# Fitting a nanobody to the helices and loops of a VapC toxin

The site on this target, a VapC family toxin from a type II toxin-antitoxin system of an Acidimicrobiaceae bacterium, mixes aromatic and aliphatic side chains with charged ones. A binder has to cover that nonpolar surface without stranding the polar groups beside it. All structures and outcomes here were computed, with each mutation's effect inferred from a predicted interface rather than measured.

Target sequence: MKFVDTSWWVAWALPDDARHNDALAMSARLGDGERLLTTSLVVGETWTFLRYRDGHRTAVGFLDEVEDFGSVGKLTVHAVTTEEQPRVWRWLRRHNERPYSSVDATSFEVMRARRLREALTFVLRV

Starting nanobody: QVQLVESGGGLVQAEGSLRLSCLVSGDFFDLLPMGWYRQAPGKQREFVARIFLGSTTTYADSVRGRFTISKDNSKKTLYLQMGSLQPEDTAVYYCRLEGSDGYWGQGTQVTVSS

Folding the sequences together gives this model.
Amino acid sequence: MKFVDTSWWVAWALPDDARHNDALAMSARLGDGERLLTTSLVVGETWTFLRYRDGHRTAVGFLDEVEDFGSVGKLTVHAVTTEEQPRVWRWLRRHNERPYSSVDATSFEVMRARRLREALTFVLRV
Amino acid sequence: QVQLVESGGGLVQAEGSLRLSCLVSGDFFDLLPMGWYRQAPGKQREFVARIFLGSTTTYADSVRGRFTISKDNSKKTLYLQMGSLQPEDTAVYYCRLEGSDGYWGQGTQVTVSS
Repeated sequence: MKFVDTSWWVAWALPDDARHNDALAMSARLGDGERLLTTSLVVGETWTFLRYRDGHRTAVGFLDEVEDFGSVGKLTVHAVTTEEQPRVWRWLRRHNERPYSSVDATSFEVMRARRLREALTFVLRV
Repeated sequence: QVQLVESGGGLVQAEGSLRLSCLVSGDFFDLLPMGWYRQAPGKQREFVARIFLGSTTTYADSVRGRFTISKDNSKKTLYLQMGSLQPEDTAVYYCRLEGSDGYWGQGTQVTVSS
């Protein structure tokens, strides 16, 4: 199981992104039976980025693919809970070595809780 | 490994229609652009159509308005709906899954008689 962050989704969705071909190569190496995990916050952040950088058609296309993969059990979108939020905020208060976003901190908490060490990303260090 | 199998080719009269299908093996084919190419006898293989993200399509000028690319992820199938067929559309049609390795089907023959 691999975690998927905003940086990868954006690179994958936008042909003009400098990392687009690298994202496609990562896709081509996914083996049968692999499962993907992302969060509701990553989906929301990705939507907003695509909507502002490109347009409504691409942002809708992204949601359609997320829903299609979810319907066949290949992608899980973890809904961030009210029980998780205090742990994420505590983590943010303690960590100042980089300018972490709340989405990044939530992703780290979800990966830690699920013991995930692999990600489709251009920015996360695992 | 990814495998692609085309079907739906055949003989059709000019102004007729055909629908080509490409069955794709693999769990993550949806994360790659997919396309159709064709090769007429004695010619180089040429681009026909590409689809990505379900709604982003690109067509060669020679087929724009006559051909429609689509996909059905639940059936793992890429389609090419070909309308208003002309003799110059006669070729072997190949489906492709784009990526670092580039996967091709074996092709399906389309013959358009006048």

Numbering runs sequentially along each chain, not by an antibody scheme. Mutations are always in the binder, and each step was compared with the parent, the best design up to then.

## Step 1: G26T + F28Y

In CDR1, binder Gly26 grazed target Asp32 and Lys74, while Phe28 lay against target Leu30, Glu34, Leu36 and Phe69. The variant ranked far lower, with no reliable pose. A hydroxyl may have been costly among those nonpolar groups, or threonine may have strained the loop.

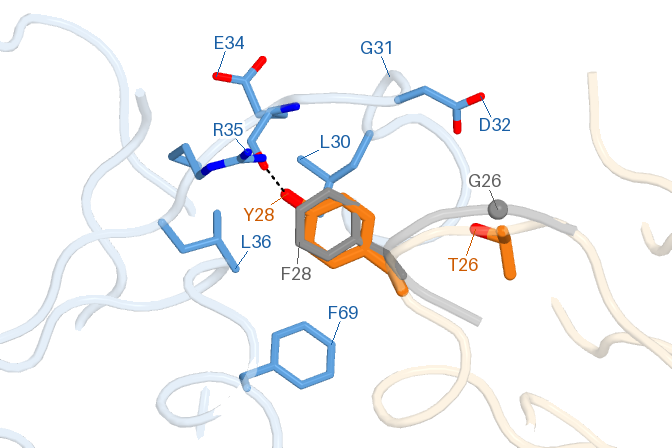
G26T + F28Y near target Leu30, Leu36 and Phe69, with old side chains gray, new ones orange and target residues blue. Throughout, dashed lines are the polar contacts of just the one model drawn; the discussion ignores those that don't recur across predictions.

## Step 2: D30S + L53P + L97F

Binder Asp30 touched target Phe69 near Glu65, CDR2's Leu53 covered target Trp12 and Ala13, and CDR3's Leu97 had no persistent contact. The combination was predicted to be strongly deleterious. No dependable complex emerged, possibly because two contacting side chains shrank at once.

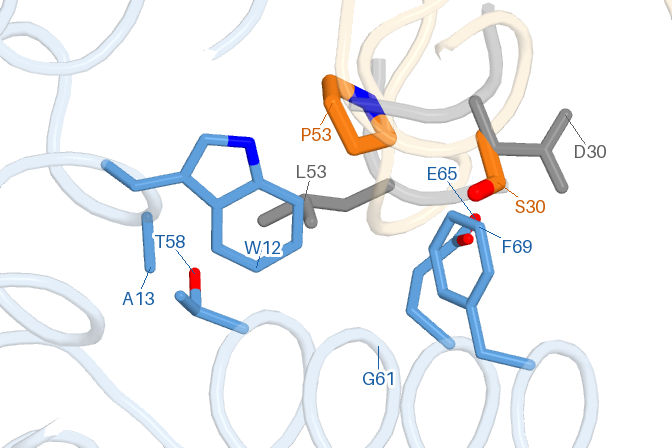
D30S and L53P overlaid on the parent's pose, near target Trp12, Ala13 and Phe69.

## Step 3: F52H + T58S

Binder Phe52 rested on target Trp12, and binder Thr58 made no lasting contact. This pair ranked lower. His52 kept the packing and hydrogen-bonded to that tryptophan's backbone, while Ser58 stayed unengaged. The contacts do not explain the drop, though histidine is less hydrophobic.

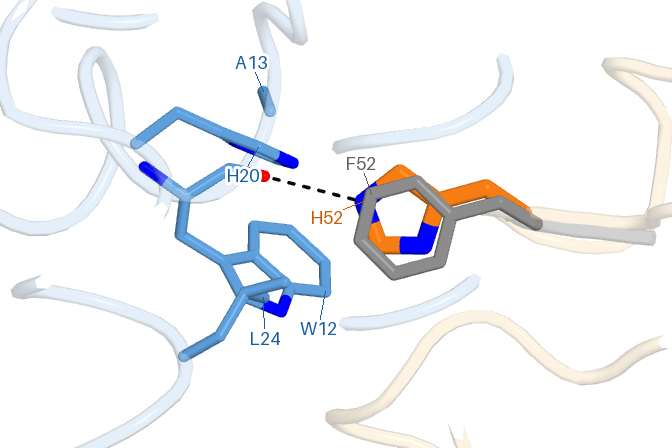
F52H beside target Trp12, Ala13, His20 and Leu24.

## Step 4: D30E + F52G + L53P

Binder Asp30 sat against target Phe69, and Phe52 and Leu53 both leaned on target Trp12. The prediction was strongly deleterious, leaving the pose uncertain. Stripping a ring and shortening its neighbor plausibly uncovered the tryptophan.

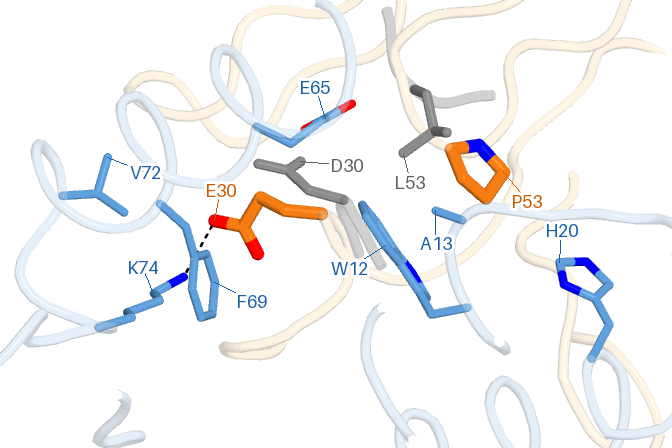
D30E and L53P near target Trp12, Glu65 and Phe69.

## Step 5: L31Y + L53F

Binder Leu31 touched target Trp12, Ser27 and Phe69, with a backbone hydrogen bond to Trp12, which binder Leu53 also contacted. The aromatic replacements ranked far lower and could not be placed reliably. Two larger rings may have crowded the same tryptophan.

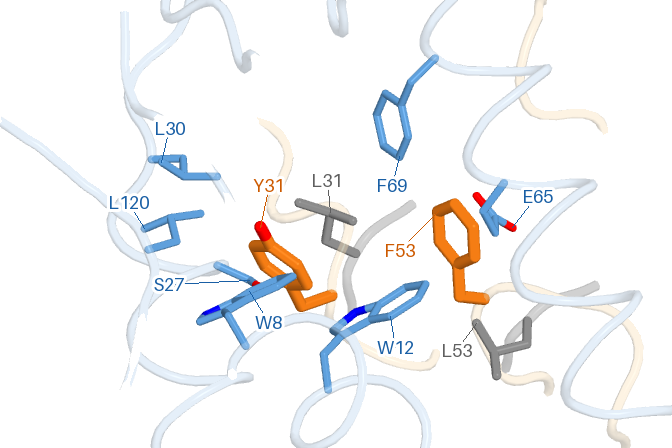
L31Y + L53F overlaid on the parent's pose, near target Trp8, Trp12 and Phe69.

## Step 6: F28V + F52M

Binder Phe28 occupied the patch around target Leu30 and Leu36, and Phe52 met target Trp12. Replacing both was predicted to be strongly deleterious. The binding arrangement was unresolved, perhaps because valine and methionine supplied too little flat packing surface.

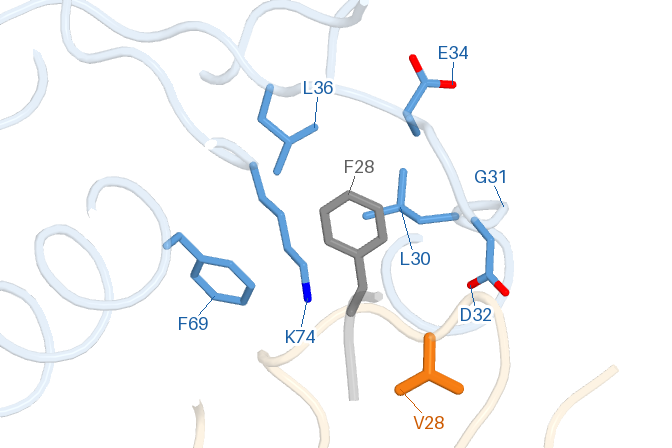
F28V overlaid on the parent's pose, near target Leu30, Leu36 and Phe69.

## Step 7: D27E + L53P

Binder Asp27 hydrogen-bonded along the target's Asp32–Gly33 loop and formed a salt bridge with target Lys74, while Leu53 covered target Trp12 and Ala13. The variant ranked far lower, without a trustworthy pose. Suspicion fell on removing that leucine with nothing to fill its place, although this was never tested alone.

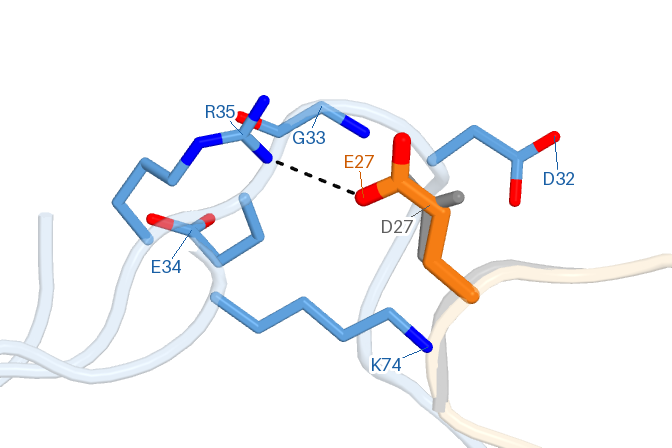
D27E beside target Asp32, Arg35 and Lys74.

## Step 8: L31F + S100Q

Binder Leu31 sat among target Trp12, Ser27 and Phe69, and Ser100 touched target Ala25. The mutations were predicted to be deleterious. Phe31 reached target Trp8, Trp9 and Leu36, and Gln100 kept the alanine contact. Binder Phe28, however, lost target Phe69, suggesting that the new ring displaced its neighbor.

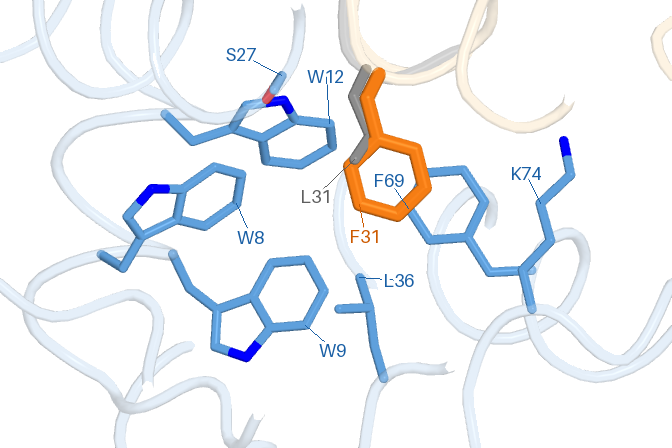
L31F among target Trp8, Trp9, Trp12 and Phe69.

## Step 9: D27E + F28W

Binder Asp27 paired with target Lys74, next to Phe28 on the Leu30–Leu36 patch of the target. This variant ranked higher and became the parent.

Trp28 retained the packing, added target Lys74 and hydrogen-bonded to the backbone of target Glu34. Glu27 switched its salt bridge to target Arg35, and binder Asp30 took up the lysine. Elsewhere, binder Leu31 reached target Trp8, and Gly54 made a backbone hydrogen bond to target Glu65. The indole's combination of area and a hydrogen-bond donor probably suited this loop edge, but the rearranged charges could also have helped.

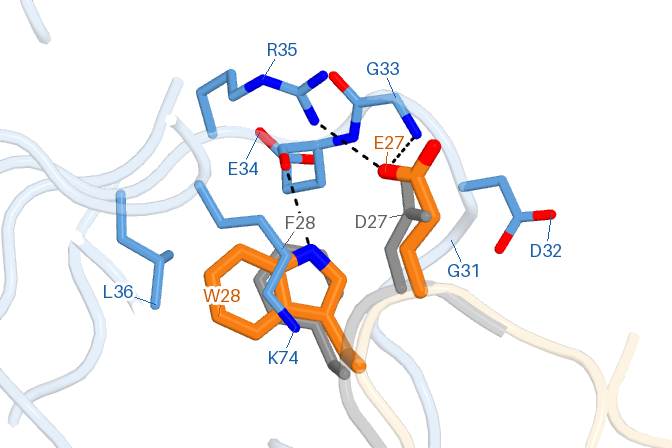
D27E + F28W near target Glu34, Arg35, Leu36 and Lys74.

## Step 10: W28F + G54L + T56R

Binder Trp28 and Gly54 hydrogen-bonded to target Glu34 and Glu65 respectively, and Thr56 brushed target Arg57. The trio ranked lower. Arg56 engaged target Asp54 and Thr58, but Leu54 found no steady partner, and Phe28 lost the hydrogen bond and target Phe69. The losses apparently outweighed the new salt bridge.

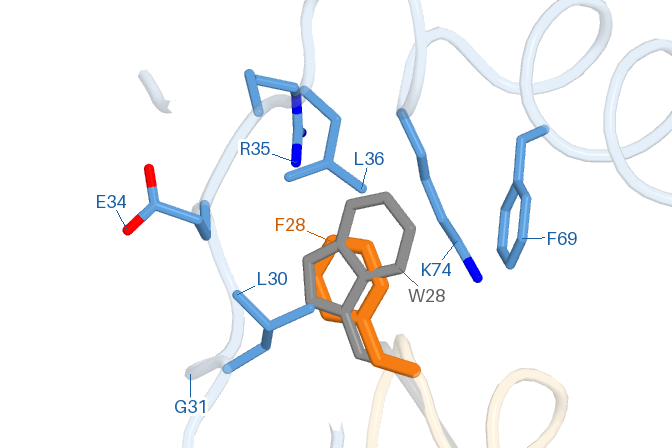
W28F near target Leu30, Glu34, Leu36 and Phe69.

## Step 11: L31F + L32I + F52L

Binder Leu31 and Phe52 both contacted target Trp12, while Leu32 lay along target Leu24, Ser27 and Ala28. A strongly deleterious prediction followed, with no convincing pose. Reshaping three packing residues may have spoiled the fit, and phenylalanine at 31 had already accompanied a decline.

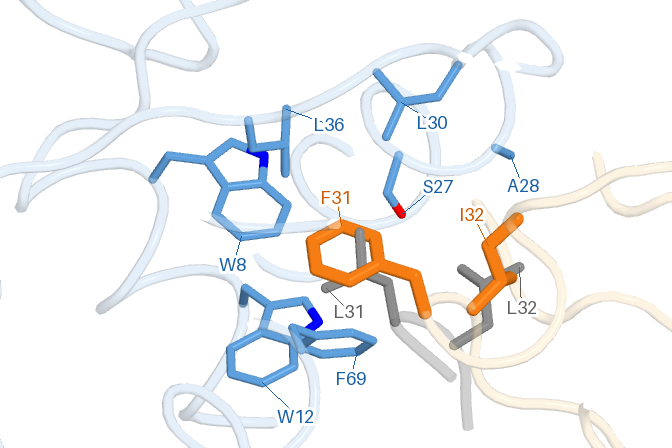
L31F and L32I near target Trp12, Ser27 and Ala28.

## Step 12: E27Y + L53P

Binder Glu27 paired with target Arg35, and Leu53 now spanned target Trp12, Ala13, Thr58 and Gly61. The design ranked far lower, and its placement was unreliable. As before, proline may have left the leucine's space empty.

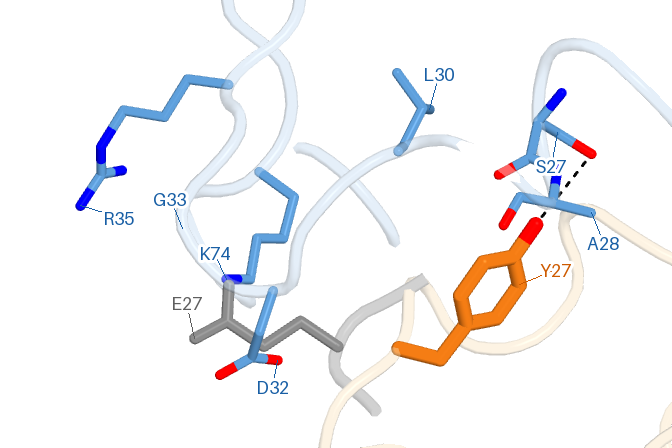
E27Y near target Asp32, Gly33, Arg35 and Lys74.

## Step 13: L53Y + G54R + Y103W

Binder Leu53 covered target Trp12 and Ala13, Gly54 bonded to target Glu65, and Tyr103 packed and hydrogen-bonded at target Ala28. The set was predicted to be roughly neutral, so the parent stayed.

Tyr53 kept both contacts and bonded to the Ala13 backbone, while Arg54 paired with target Asp68. Trp103 lost the hydrogen bond, and binder Lys71 lost its salt bridge to target Glu65. Gains and losses seemed to cancel.

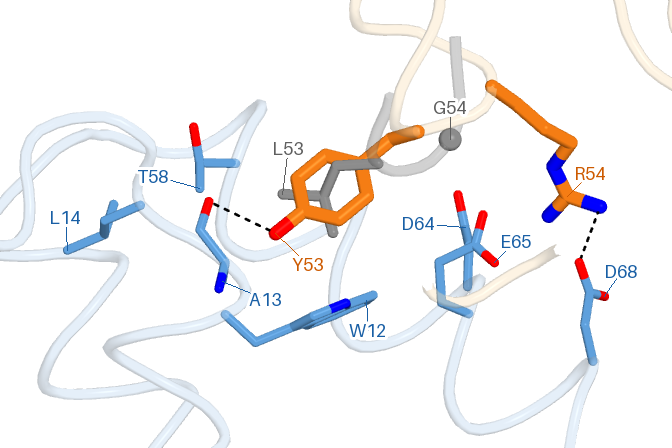
L53Y and G54R near target Trp12, Ala13, Glu65 and Asp68.

## Step 14: L53Q + G54S

Binder Leu53 reached from target Trp12 to Gly61, beside Gly54's bond to target Glu65. These polar substitutions were predicted to be deleterious. Gln53 touched only the tryptophan, Ser54 had no stable contact, and binder Phe52 lost the tryptophan. This surface seemed to prefer hydrophobic cover.

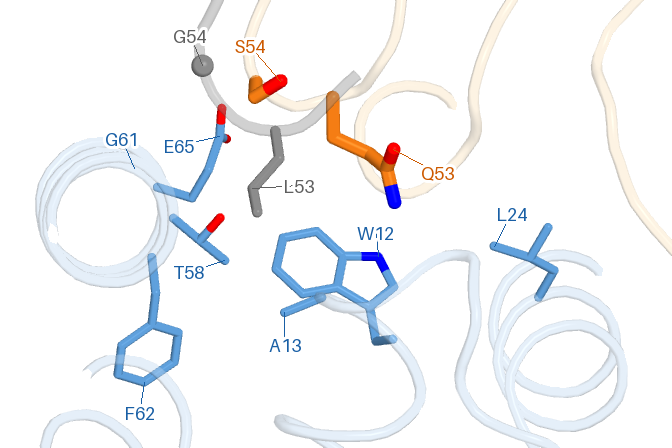
L53Q + G54S near target Trp12, Thr58, Gly61 and Glu65.

## Step 15: E27Y + L32Y

Binder Glu27 paired with target Arg35 but also lay near the like-charged target Asp32. Binder Leu32 rested on the helix bearing target Ser27 and Ala28. The two tyrosines were predicted to be beneficial and were carried forward.

Tyr27 packed against target Asp32, Gly33 and Lys74, keeping a backbone bond to the lysine. Tyr32 hydrogen-bonded to target Ser27 and the Ala28 backbone. Relieved repulsion and added polar bonds may together have repaid the lost salt bridge.

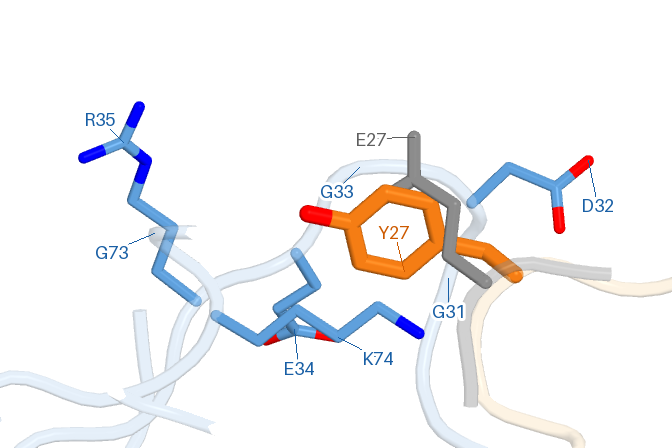
E27Y beside target Asp32, Gly33 and Lys74.

## Step 16: L53P + G54L + T56R

Binder Leu53 contacted target Trp12, Ala13, Thr58, Gly61 and Phe62. Gly54 bonded to target Glu65, and Thr56 was only marginally engaged. The combination ranked higher, giving a new parent.

Pro53 touched only target Trp12, while Leu54 spread over target Trp12, Ala13, Gly61, Phe62 and Glu65. Arg56 formed salt bridges with target Asp16 and Asp54, and both it and binder Phe52 met target Pro15. Leu54 apparently inherited Leu53's role, perhaps steered by the proline. That would explain why earlier Pro53 variants, which retained Gly54, fared poorly, and why Leu54 found no partner beside Leu53 in step 10.

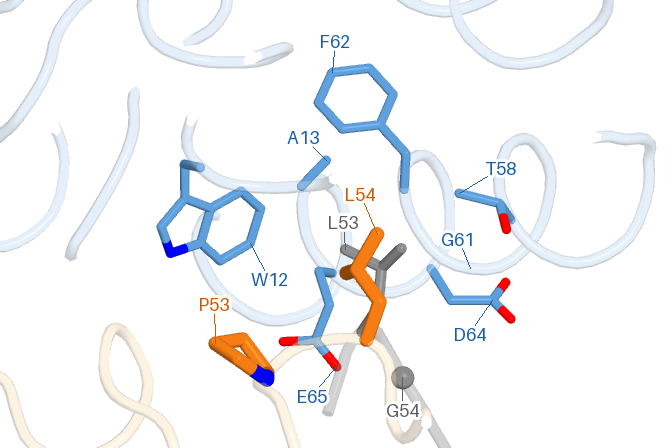
L53P and G54L against target Trp12, Ala13, Phe62 and Glu65.

## Step 17: D30S + M34L + L97F

Binder Asp30 touched target Phe69 and paired with target Lys74, whereas Met34 and Leu97 lacked steady contacts. This variant ranked far lower. Ser30 traded those interactions for a hydrogen bond to target Glu65, and Leu34 and Phe97 remained unengaged. The lost salt bridge was a plausible cause, though altered packing within the nanobody was also possible.

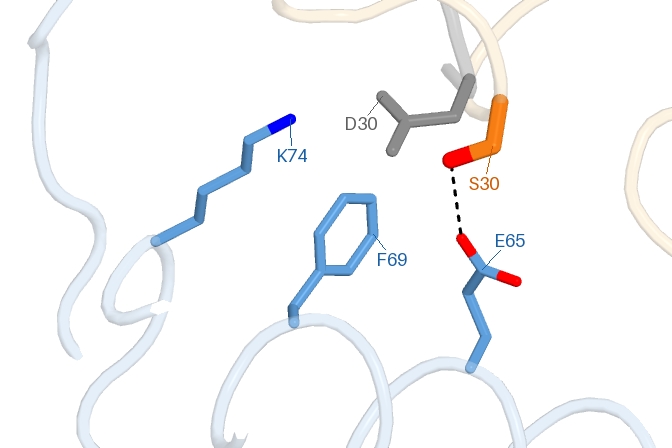
D30S near target Glu65, Phe69 and Lys74.

## Step 18: P33R + L97F

Binder Pro33 touched target Leu24, and Leu97 had no regular partner. The predicted effect was about neutral, and neither mutation was kept. Arg33 retained the contact and hydrogen-bonded to target Asn21, while Phe97 reached target Ala28. These gains may have been offset as binder Asp30 lost its salt bridge and Tyr32 lost some contacts.

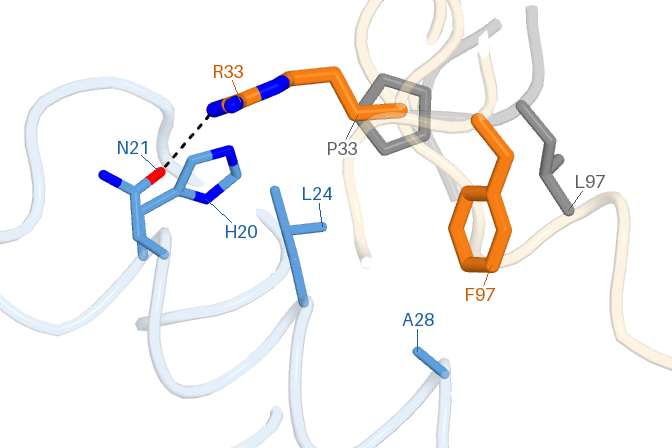
P33R + L97F near target Asn21, Leu24 and Ala28.

## The final design and the target's preferences

The best design came from step 16 and carried D27Y, F28W, L32Y, L53P, G54L and T56R. It ranked far higher than the start, with a confidently predicted interface.

Final nanobody: QVQLVESGGGLVQAEGSLRLSCLVSGYWFDLYPMGWYRQAPGKQREFVARIFPLSRTTYADSVRGRFTISKDNSKKTLYLQMGSLQPEDTAVYYCRLEGSDGYWGQGTQVTVSS

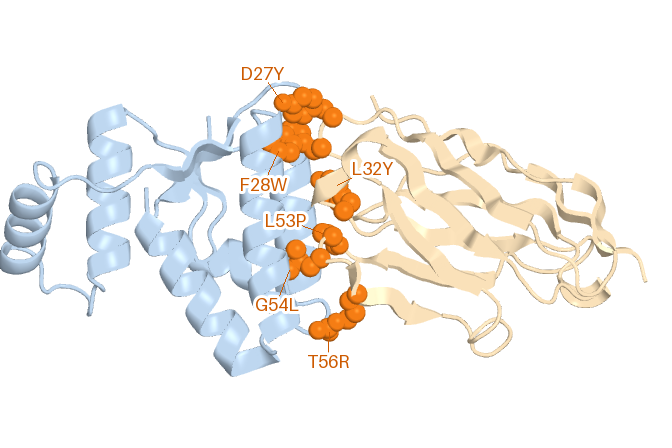
The final complex, with the target pale blue, the binder pale orange and side chains that differ from the start as orange spheres.

The predictions favored an interface carried by CDR1 and CDR2, although no mutation was tested alone. In CDR1, they favored tyrosine at 27 against the target's Asp32 loop, tryptophan at 28 over target Leu30 and Leu36, and aspartate at 30 facing target Lys74. Leucine at 31 suited target Trp12 and Phe69, while tyrosine at 32 offered hydrogen bonds around target Ser27.

In CDR2, they favored phenylalanine at 52, followed by Pro53 and Leu54 together to cover target Trp12, Ala13 and Phe62. Arginine at 56 complemented target Asp16 and Asp54.

The models argued against smaller side chains at binder position 28, aromatic rings at 31, and replacing Asp30 or Phe52. They also disfavored giving up Leu53 unless another sizable hydrophobic side chain covered its patch.